# Nanobody variants against the UvrC GIY-YIG domain

The target is the GIY-YIG domain of UvrABC system protein C from Synechococcus sp.

Target sequence: AEPGCYLMRDGDDRILYVGKSKTLRSRVRSYFRSRHDLSPRIRLMTRQVCEIEFIVTDSEAEALALESNLIKNHQPHFNV

Starting nanobody, numbered sequentially along the chain: DVQLVESGGGLVQAGGSLRLSCAASGFTISNSNMYWGRQAPGKGREWVSGISWQLDWIAYASSVKGRFTISRDNAKNTLYLQMNNLKPEDTALYYCARKKEPFSSWRGNRYWGQGTQVTVSS

The two are predicted to dock like this:
């Protein structure tokens, strides 16, 4: 288990999405694992992903705070 | 200090192949997000391909997918780009790059090599 945040970028260095998880590797793999009818929004996002990064945190609380800061600072296209 | 040295460029006819190498020192490529970019005359840098090390995630620009293959040899600390079925529009100075810090911008990353020229004649 690896609590923390993940960030997805496209090929033009644009940040597509920021999320958090307590199981980073498993969570991120789920976006790409199977061919299911994902929502059109998620399908559009995953087709654009060129780079994926993790920051592991010491706790879920730190992951939540980090996620909030990253979303505020970067306004990722696919975050609400 | 971080250094990236590209090699393997040259002049090749359309349809030909080249293999680019990027020898890295001052860091371990297996623990870094690494990518290839290129710059054609009079144009800005274009992202070509990359490896995101934490998932071994490999991605390609649509213009090169199916023709180019990125790989690495961790024992030699070297990144590669196999370029097949080359086209005149692939003519460019090719760079490898390393991300310095998590979440830094590709364009703001300053760990670039000097580049290796690829010229594809028709």
């Amino acid at each position: 288990a690896e609590p923390g945040c993940y960030l997805m970028r496209d090929g033009d260095d644009r940040i597509l999405y920021v999320g958090k998880s307590k199981t980073l590797r498993s969570r991120v793999r789920s976006y790409f694992r199977s061919r299911h009818d994902l929502s059109p929004r998620i399908r559009l996002m995953t087709r654009q992903v060129c780079e994926i990064e993790f920051i592991v945190t010491d706790s879920e609380a730190e992951a939540l705070a980090l996620e909030s800061n990253l979303i505020k600072n970067h306004q990722p296209h696919f975050n609400v | 200090d971080v250094q990236l040295v590209e090699s393997g460029g040259g002049l090749v006819q359309a349809g030909g192949s080249l293999r680019l190498s990027c020898a890295a020192s001052g860091f371990t490529i297996s623990n870094s997000n690494m990518y290839w970019g290129r710059q054609a005359p009079g144009k800005g840098r274009e992202w070509v391909s990359g490896i995101s090390w934490q998932l071994d995630w490999i991605a390609y620009a649509s213009s090169v997918k199916g023709r180019f293959t990125i790989s690495r040899d961790n024992a030699k600390n070297t990144l590669y780009l196999q370029m097949n079925n080359l086209k005149p529009e692939d003519t460019a100075l090719y760079y490898c790059a390393r991300k310095k810090e998590p979440f830094s911008s590709w364009r703001g990353n300053r760990y670039w090599g000097q580049g290796t020229q690829v010229t594809v004649s028709s």

All structures and binding outcomes here are computational predictions, and none has been measured.

## Trial 1: L55W and F103D

Problem: The starting design is the first reference. What happens with tryptophan at its CDR2 position 55 and aspartate at CDR3 position 103?

Solution: Predicted affinity falls sharply, and both edits are dropped. Binder L55 originally rests against target R25, V28, I52 and F54, while binder F103 meets target L7, E53, F54, I55 and L70. The variant cannot be placed reliably. Tryptophan may be too bulky, or aspartate may be repelled by target E53, but their effects cannot be separated.

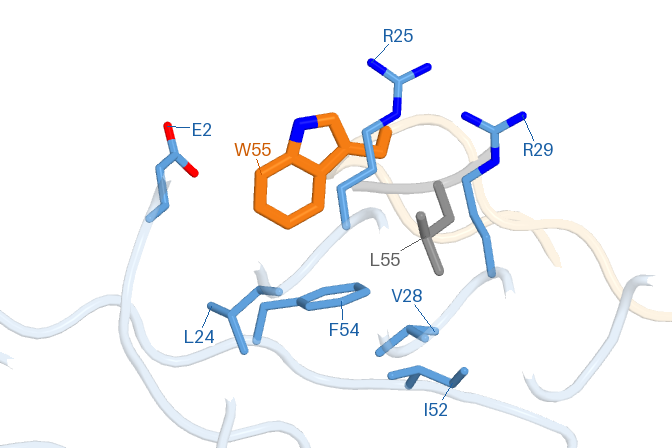
L55W near target R25, V28, I52 and F54, with the old side chain gray, the new one orange and target residues blue. In every panel, a dashed line is a polar contact in that particular model; the text goes by what most predictions agree on, which may be fewer bonds.

## Trial 2: S105I

Problem: How does a hydrophobic isoleucine compare with serine at CDR3 position 105?

Solution: Predicted affinity is about the same, so the reference stands. The binder gives up a hydrogen bond to target D13 and leans on target H74 instead. Its F103 also loses a backbone hydrogen bond to target R9. Gains and losses may roughly cancel.

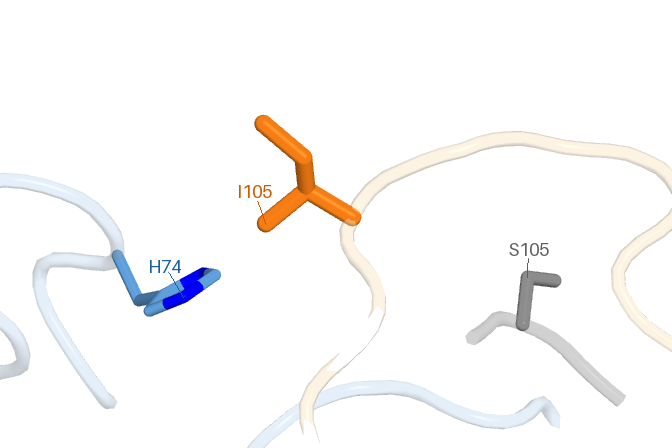
S105I beside target H74, with the old binder laid onto the new pose.

## Trial 3: L55I

Problem: Does it matter if binder L55 becomes its isomer, isoleucine?

Solution: The variant is predicted to bind better and becomes the reference. Both side chains touch target R25, V28, I52 and F54, where a helix meets a strand. Elsewhere, binder R107 gains contact with target D12. Isoleucine branches closer to the backbone and may fit this largely hydrophobic patch more neatly, though the unchanged partners leave the cause open.

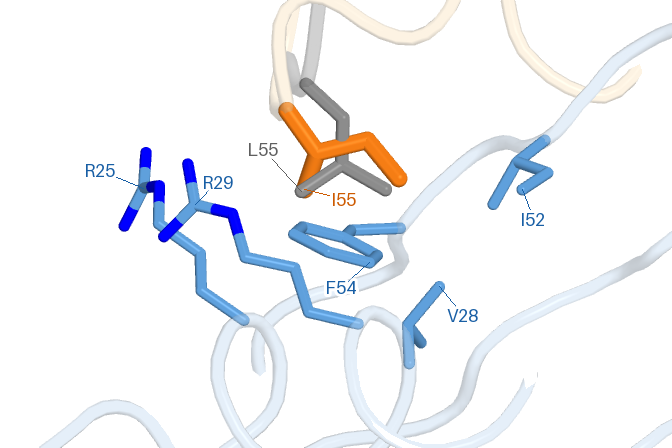
L55I among target R25, V28, R29, I52 and F54.

## Trial 4: W57L

Problem: What follows when the large aromatic W57 in CDR2 becomes leucine?

Solution: Little change in affinity is expected, and W57 stays. Leucine keeps tryptophan's contacts with target F32 and I52 but loses V49 and C50, while binder R107 parts from target D12. Covering the first two hydrophobic residues may supply much of what tryptophan offers.

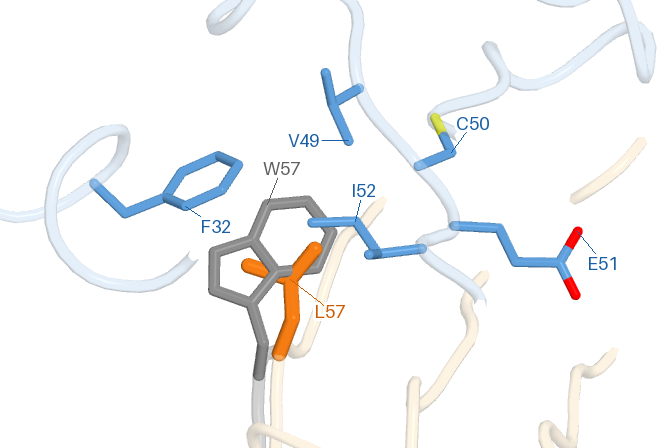
W57L near target F32, V49, C50 and I52.

## Trial 5: S52G and Q54S

Problem: What is the effect of shortening two polar CDR2 residues together?

Solution: The pair is expected to reduce affinity greatly and is not kept. In the reference, binder S52 and Q54 lie against target I52 and F54, respectively, and hydrogen-bond to their backbones. Q54 also makes a backbone hydrogen bond with target R25. No dependable complex emerges for the variant. Its hold on the target strand is probably disrupted, though neither edit can be blamed alone.

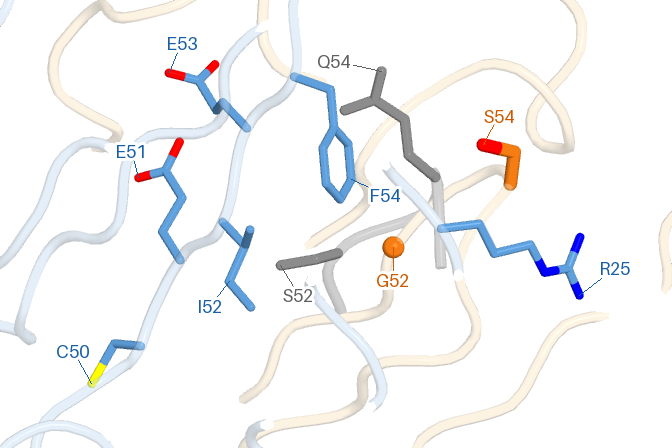
S52G and Q54S near target R25, I52 and F54.

## Trial 6: S105T

Problem: Threonine keeps serine's hydroxyl and adds a methyl group. How does it fare at binder position 105?

Solution: Predicted binding holds level, leaving the reference unchanged. Serine now only grazes target R9, D13, I15 and H74, and threonine finds no consistent partner. Binder R107 loses its interactions with target D12 and D13, which suggests that these contribute little.

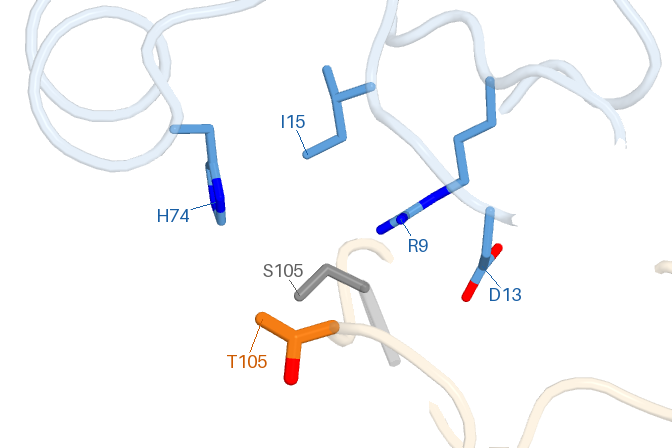
S105T near target R9, D13, I15 and H74.

## Trial 7: W57Y

Problem: What does exchanging binder W57 for tyrosine do?

Solution: Predicted affinity rises, and W57Y joins L55I in the reference. Tyrosine retains packing with target F32, V49 and I52, gives up C50, and adds a hydrogen bond to the V49 backbone. A ring that covers hydrophobic surface while offering a hydroxyl plausibly explains the gain, which comes despite binder R107 losing polar links to target D12 and D13.

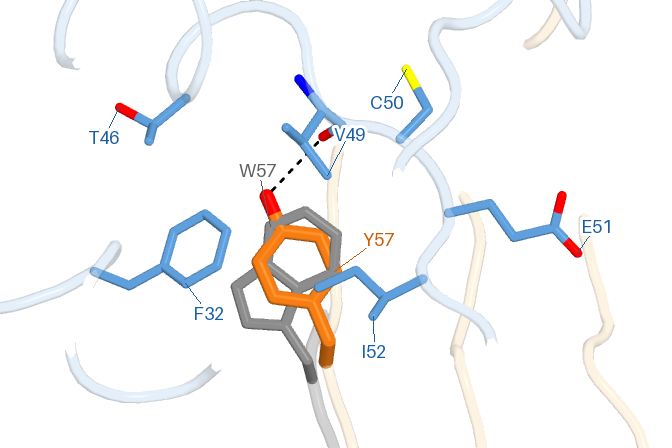
W57Y beside target F32, V49, C50 and I52.

## Trial 8: N33R

Problem: N33 in CDR1 sits near acidic target residues. What happens when it becomes a positively charged arginine?

Solution: The variant is predicted to bind worse, so N33 remains. Asparagine hydrogen-bonds to target E51 and the backbone of target I52. Arginine forms salt bridges with target E51 and E53 but also approaches the positive R9. Meanwhile, binder K99 and F103 lose their polar links to target E53, and binder W106 leaves target D13. Arginine may be competing for an acidic patch that K99 already serves.

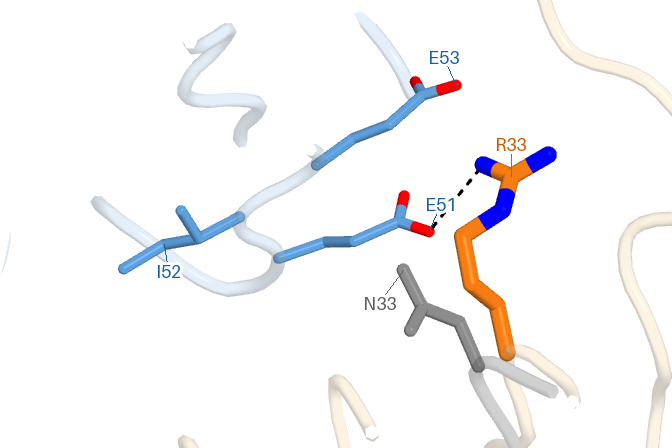
N33R near target E51, I52 and E53.

## Trial 9: Y57K

Problem: How does lysine compare with tyrosine at binder position 57?

Solution: This edit is expected to hurt badly, and the reference keeps Y57. Tyrosine covers target F32, V49 and I52 and bonds to the V49 backbone, whereas the lysine variant has no trustworthy bound model. A flexible, charged side chain is probably a poor match for this hydrophobic surface.

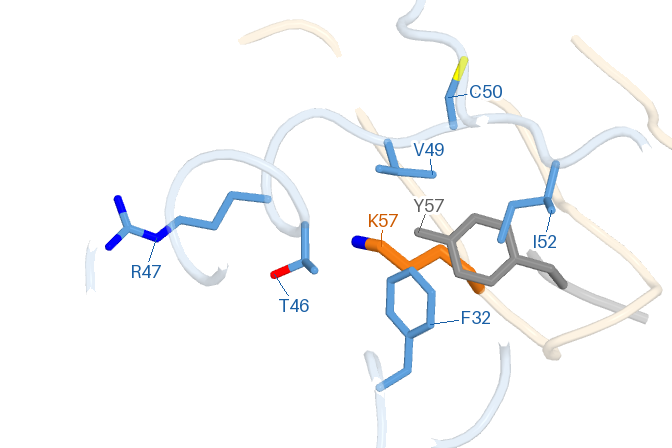
Y57K near target F32, R47, V49 and I52.

## Trial 10: S105G

Problem: What if binder position 105 loses its side chain altogether?

Solution: Predicted affinity hardly moves, and serine is retained. Serine only brushes target D13, and glycine is similarly loose near target R9, D13 and E51. Binder R107 picks up contacts with D13 without evident benefit. With isoleucine, threonine and glycine all neutral, this side chain appears to matter little.

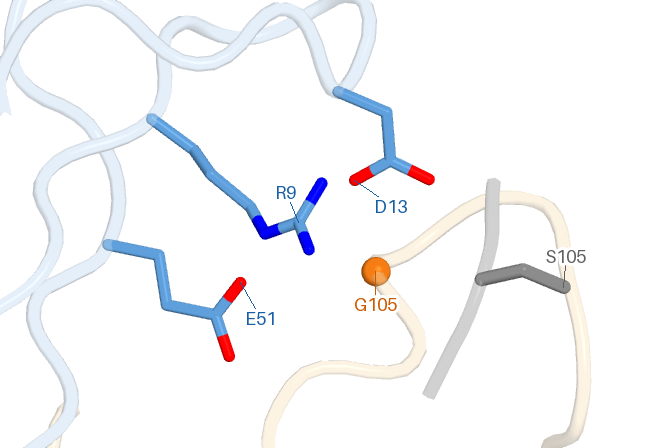
S105G near target R9, D13 and E51, with the old binder laid onto the new pose.

## Trial 11: I55L and F103G

Problem: What results from returning binder position 55 to leucine while replacing F103 with glycine?

Solution: The variant is predicted to bind about as well as the reference, which stays. Leucine touches target R29 and I52 in addition to isoleucine's R25, V28 and F54. Glycine loses the ring's packing against target L7, E53, F54 and I55, yet makes backbone hydrogen bonds with R9 and E53. The ring therefore seems dispensable. Its removal might even offset the return to leucine, although the paired edits cannot establish that.

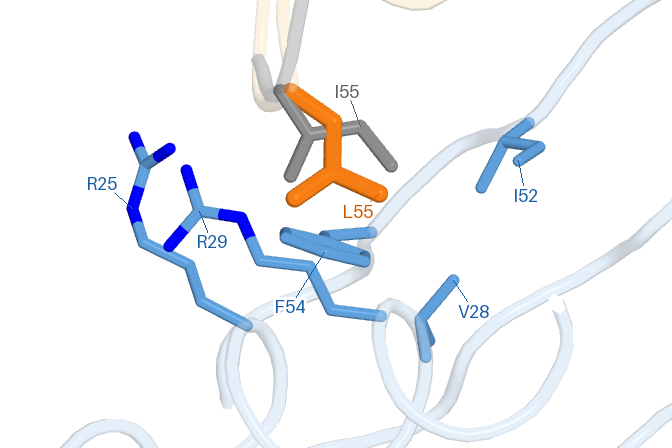
I55L among target R25, V28, R29, I52 and F54.

## Trial 12: F103V and W106N

Problem: Two CDR3 aromatics give way to smaller residues, valine and asparagine. How does the design respond?

Solution: Together the edits are expected to enhance affinity, and both enter the reference. Valine only skims target R9, E53 and I55, in place of phenylalanine's broad packing and backbone hydrogen bond. Asparagine has no stable partner, whereas tryptophan rests on target D13. Binder Q54 also loses its hydrogen bond to the target F54 backbone. These losses do not explain the improvement, and neither edit can take sole credit.

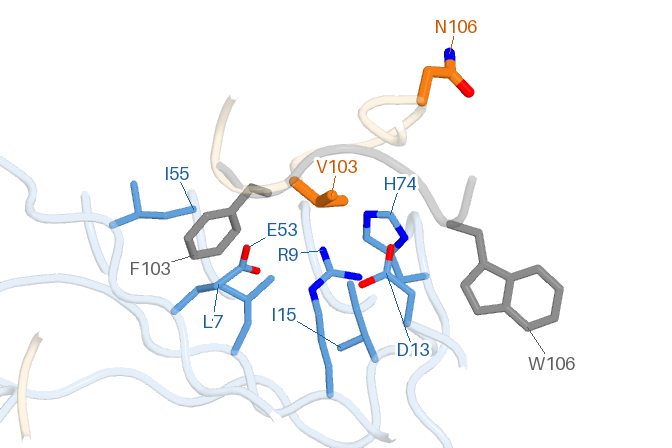
F103V and W106N near target L7, R9, D13, E53 and I55.

## Trial 13: K99V

Problem: K99 in CDR3 lies near both positive and negative target residues. What does an uncharged valine do there?

Solution: Predicted affinity drops steeply, so lysine stays. Despite its closeness to target R9, lysine forms salt bridges with target D13, E51 and E53. The valine variant yields no convincing bound arrangement. Those bridges, which a short nonpolar side chain cannot make, probably far outweigh the repulsion.

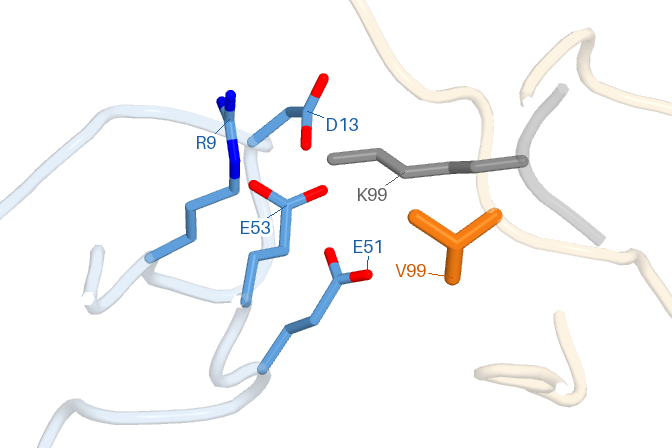
K99V near target R9, D13, E51 and E53, with the variant laid onto the earlier design's pose.

## Trial 14: K99R and E101S

Problem: What happens when binder K99 becomes arginine and nearby E101 becomes serine?

Solution: No clear shift in affinity is predicted, and neither edit is adopted. Arginine keeps the salt bridges to target D13 and E51, loses the one to E53, and lies against the like-charged R9. Binder position 101 scarcely reaches target E53 in either form, while binder Q54 regains its bond to the target F54 backbone. Set beside K99V, this suggests that positive charge is the main requirement at position 99.

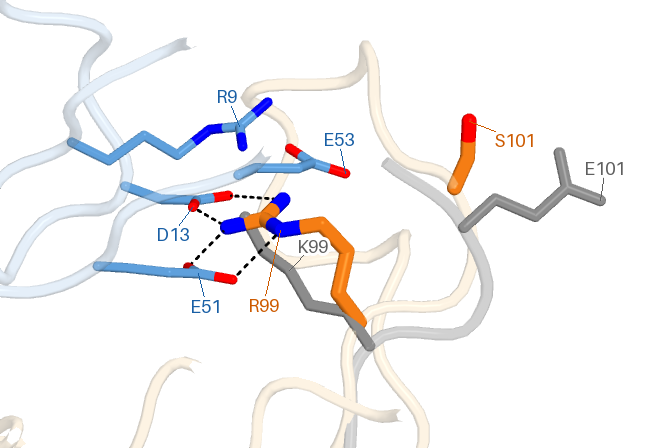
K99R and E101S near target R9, D13, E51 and E53.

## Trial 15: Y57I

Problem: How does isoleucine fare in place of binder Y57?

Solution: The variant is predicted to bind far worse and is set aside. Tyrosine contacts target F32, V49, C50 and I52 and bonds to the V49 backbone, but with isoleucine the binder's placement becomes uncertain. Leucine matches tryptophan in an earlier reference, so losing a ring is unlikely to be the whole explanation. Isoleucine's branching next to the backbone may fit poorly here.

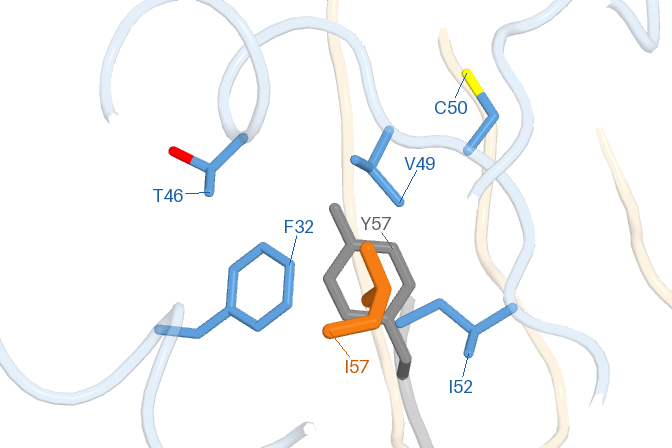
Y57I beside target F32, V49, C50 and I52.

## Trial 16: V103I

Problem: What does lengthening binder V103 by one carbon do?

Solution: Expected affinity stays much the same, and the reference keeps valine. Isoleucine settles against target I55, where valine makes only glancing contact with target R9, E53 and I55. Extra packing at this position again seems to bring little.

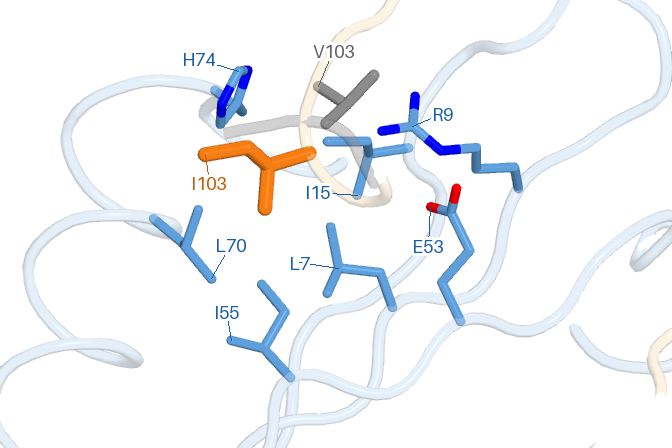
V103I near target L7, R9, E53 and I55.

## Trial 17: Q54V

Problem: What follows when the polar Q54 in CDR2 becomes valine?

Solution: The edit is expected neither to help nor to hurt, so Q54 remains. Glutamine here simply rests against target F54. Valine keeps that contact, adds target I52, and makes a backbone hydrogen bond with target R25. This tolerance hints that S52G matters more in trial 5, but the replacement at position 54 and the background both differ.

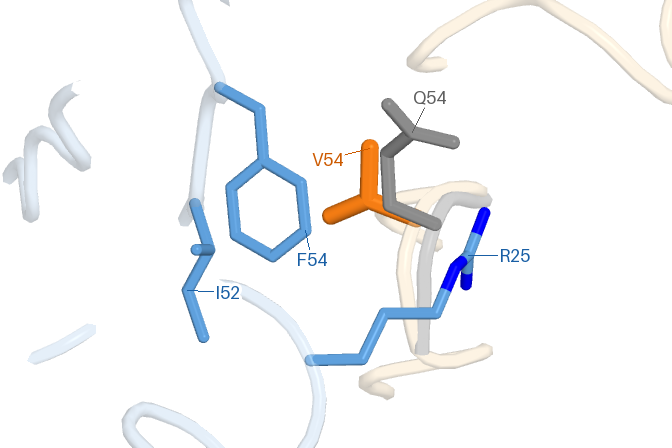
Q54V near target R25, I52 and F54.

## What this target wants from a binder

The best design carries L55I, W57Y, F103V and W106N. It has a confidently modelled interface and is predicted to bind far better than the start.

Final sequence: DVQLVESGGGLVQAGGSLRLSCAASGFTISNSNMYWGRQAPGKGREWVSGISWQIDYIAYASSVKGRFTISRDNAKNTLYLQMNNLKPEDTALYYCARKKEPVSSNRGNRYWGQGTQVTVSS

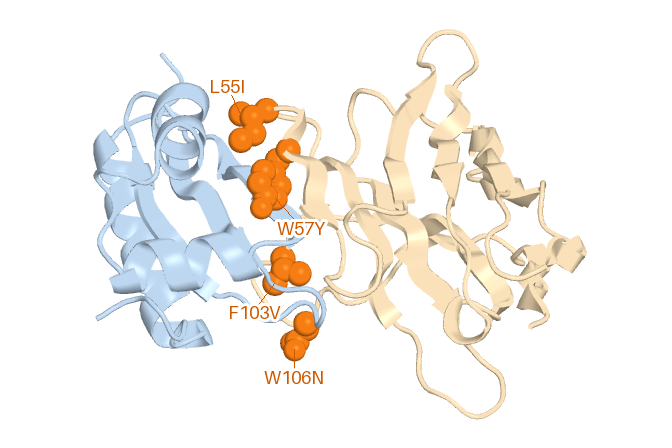
The whole final complex, with the target pale blue, the binder pale orange and side chains that differ from the start as orange spheres.

The predictions favor a CDR2 shaped to the hydrophobic surface between the target's helix and strand. Binder position 55 prefers isoleucine to leucine against target R25, V28 and F54. Binder position 57 does best with tyrosine, which covers target F32 and I52 and bonds to the V49 backbone. Binder N33 and S52 supply short polar side chains that hydrogen-bond to the strand. Binder W47 and A59 lie against target C50 but are untested.

In CDR3, the predictions favor a positive residue at position 99, facing target D13, E51 and E53. Positions 103 and 106 need no large aromatics, and position 105 accepts varied side chains.

The changes predicted to be worth avoiding are lysine or isoleucine at binder position 57, valine at 99 and arginine at 33, along with the pairs L55W with F103D and S52G with Q54S.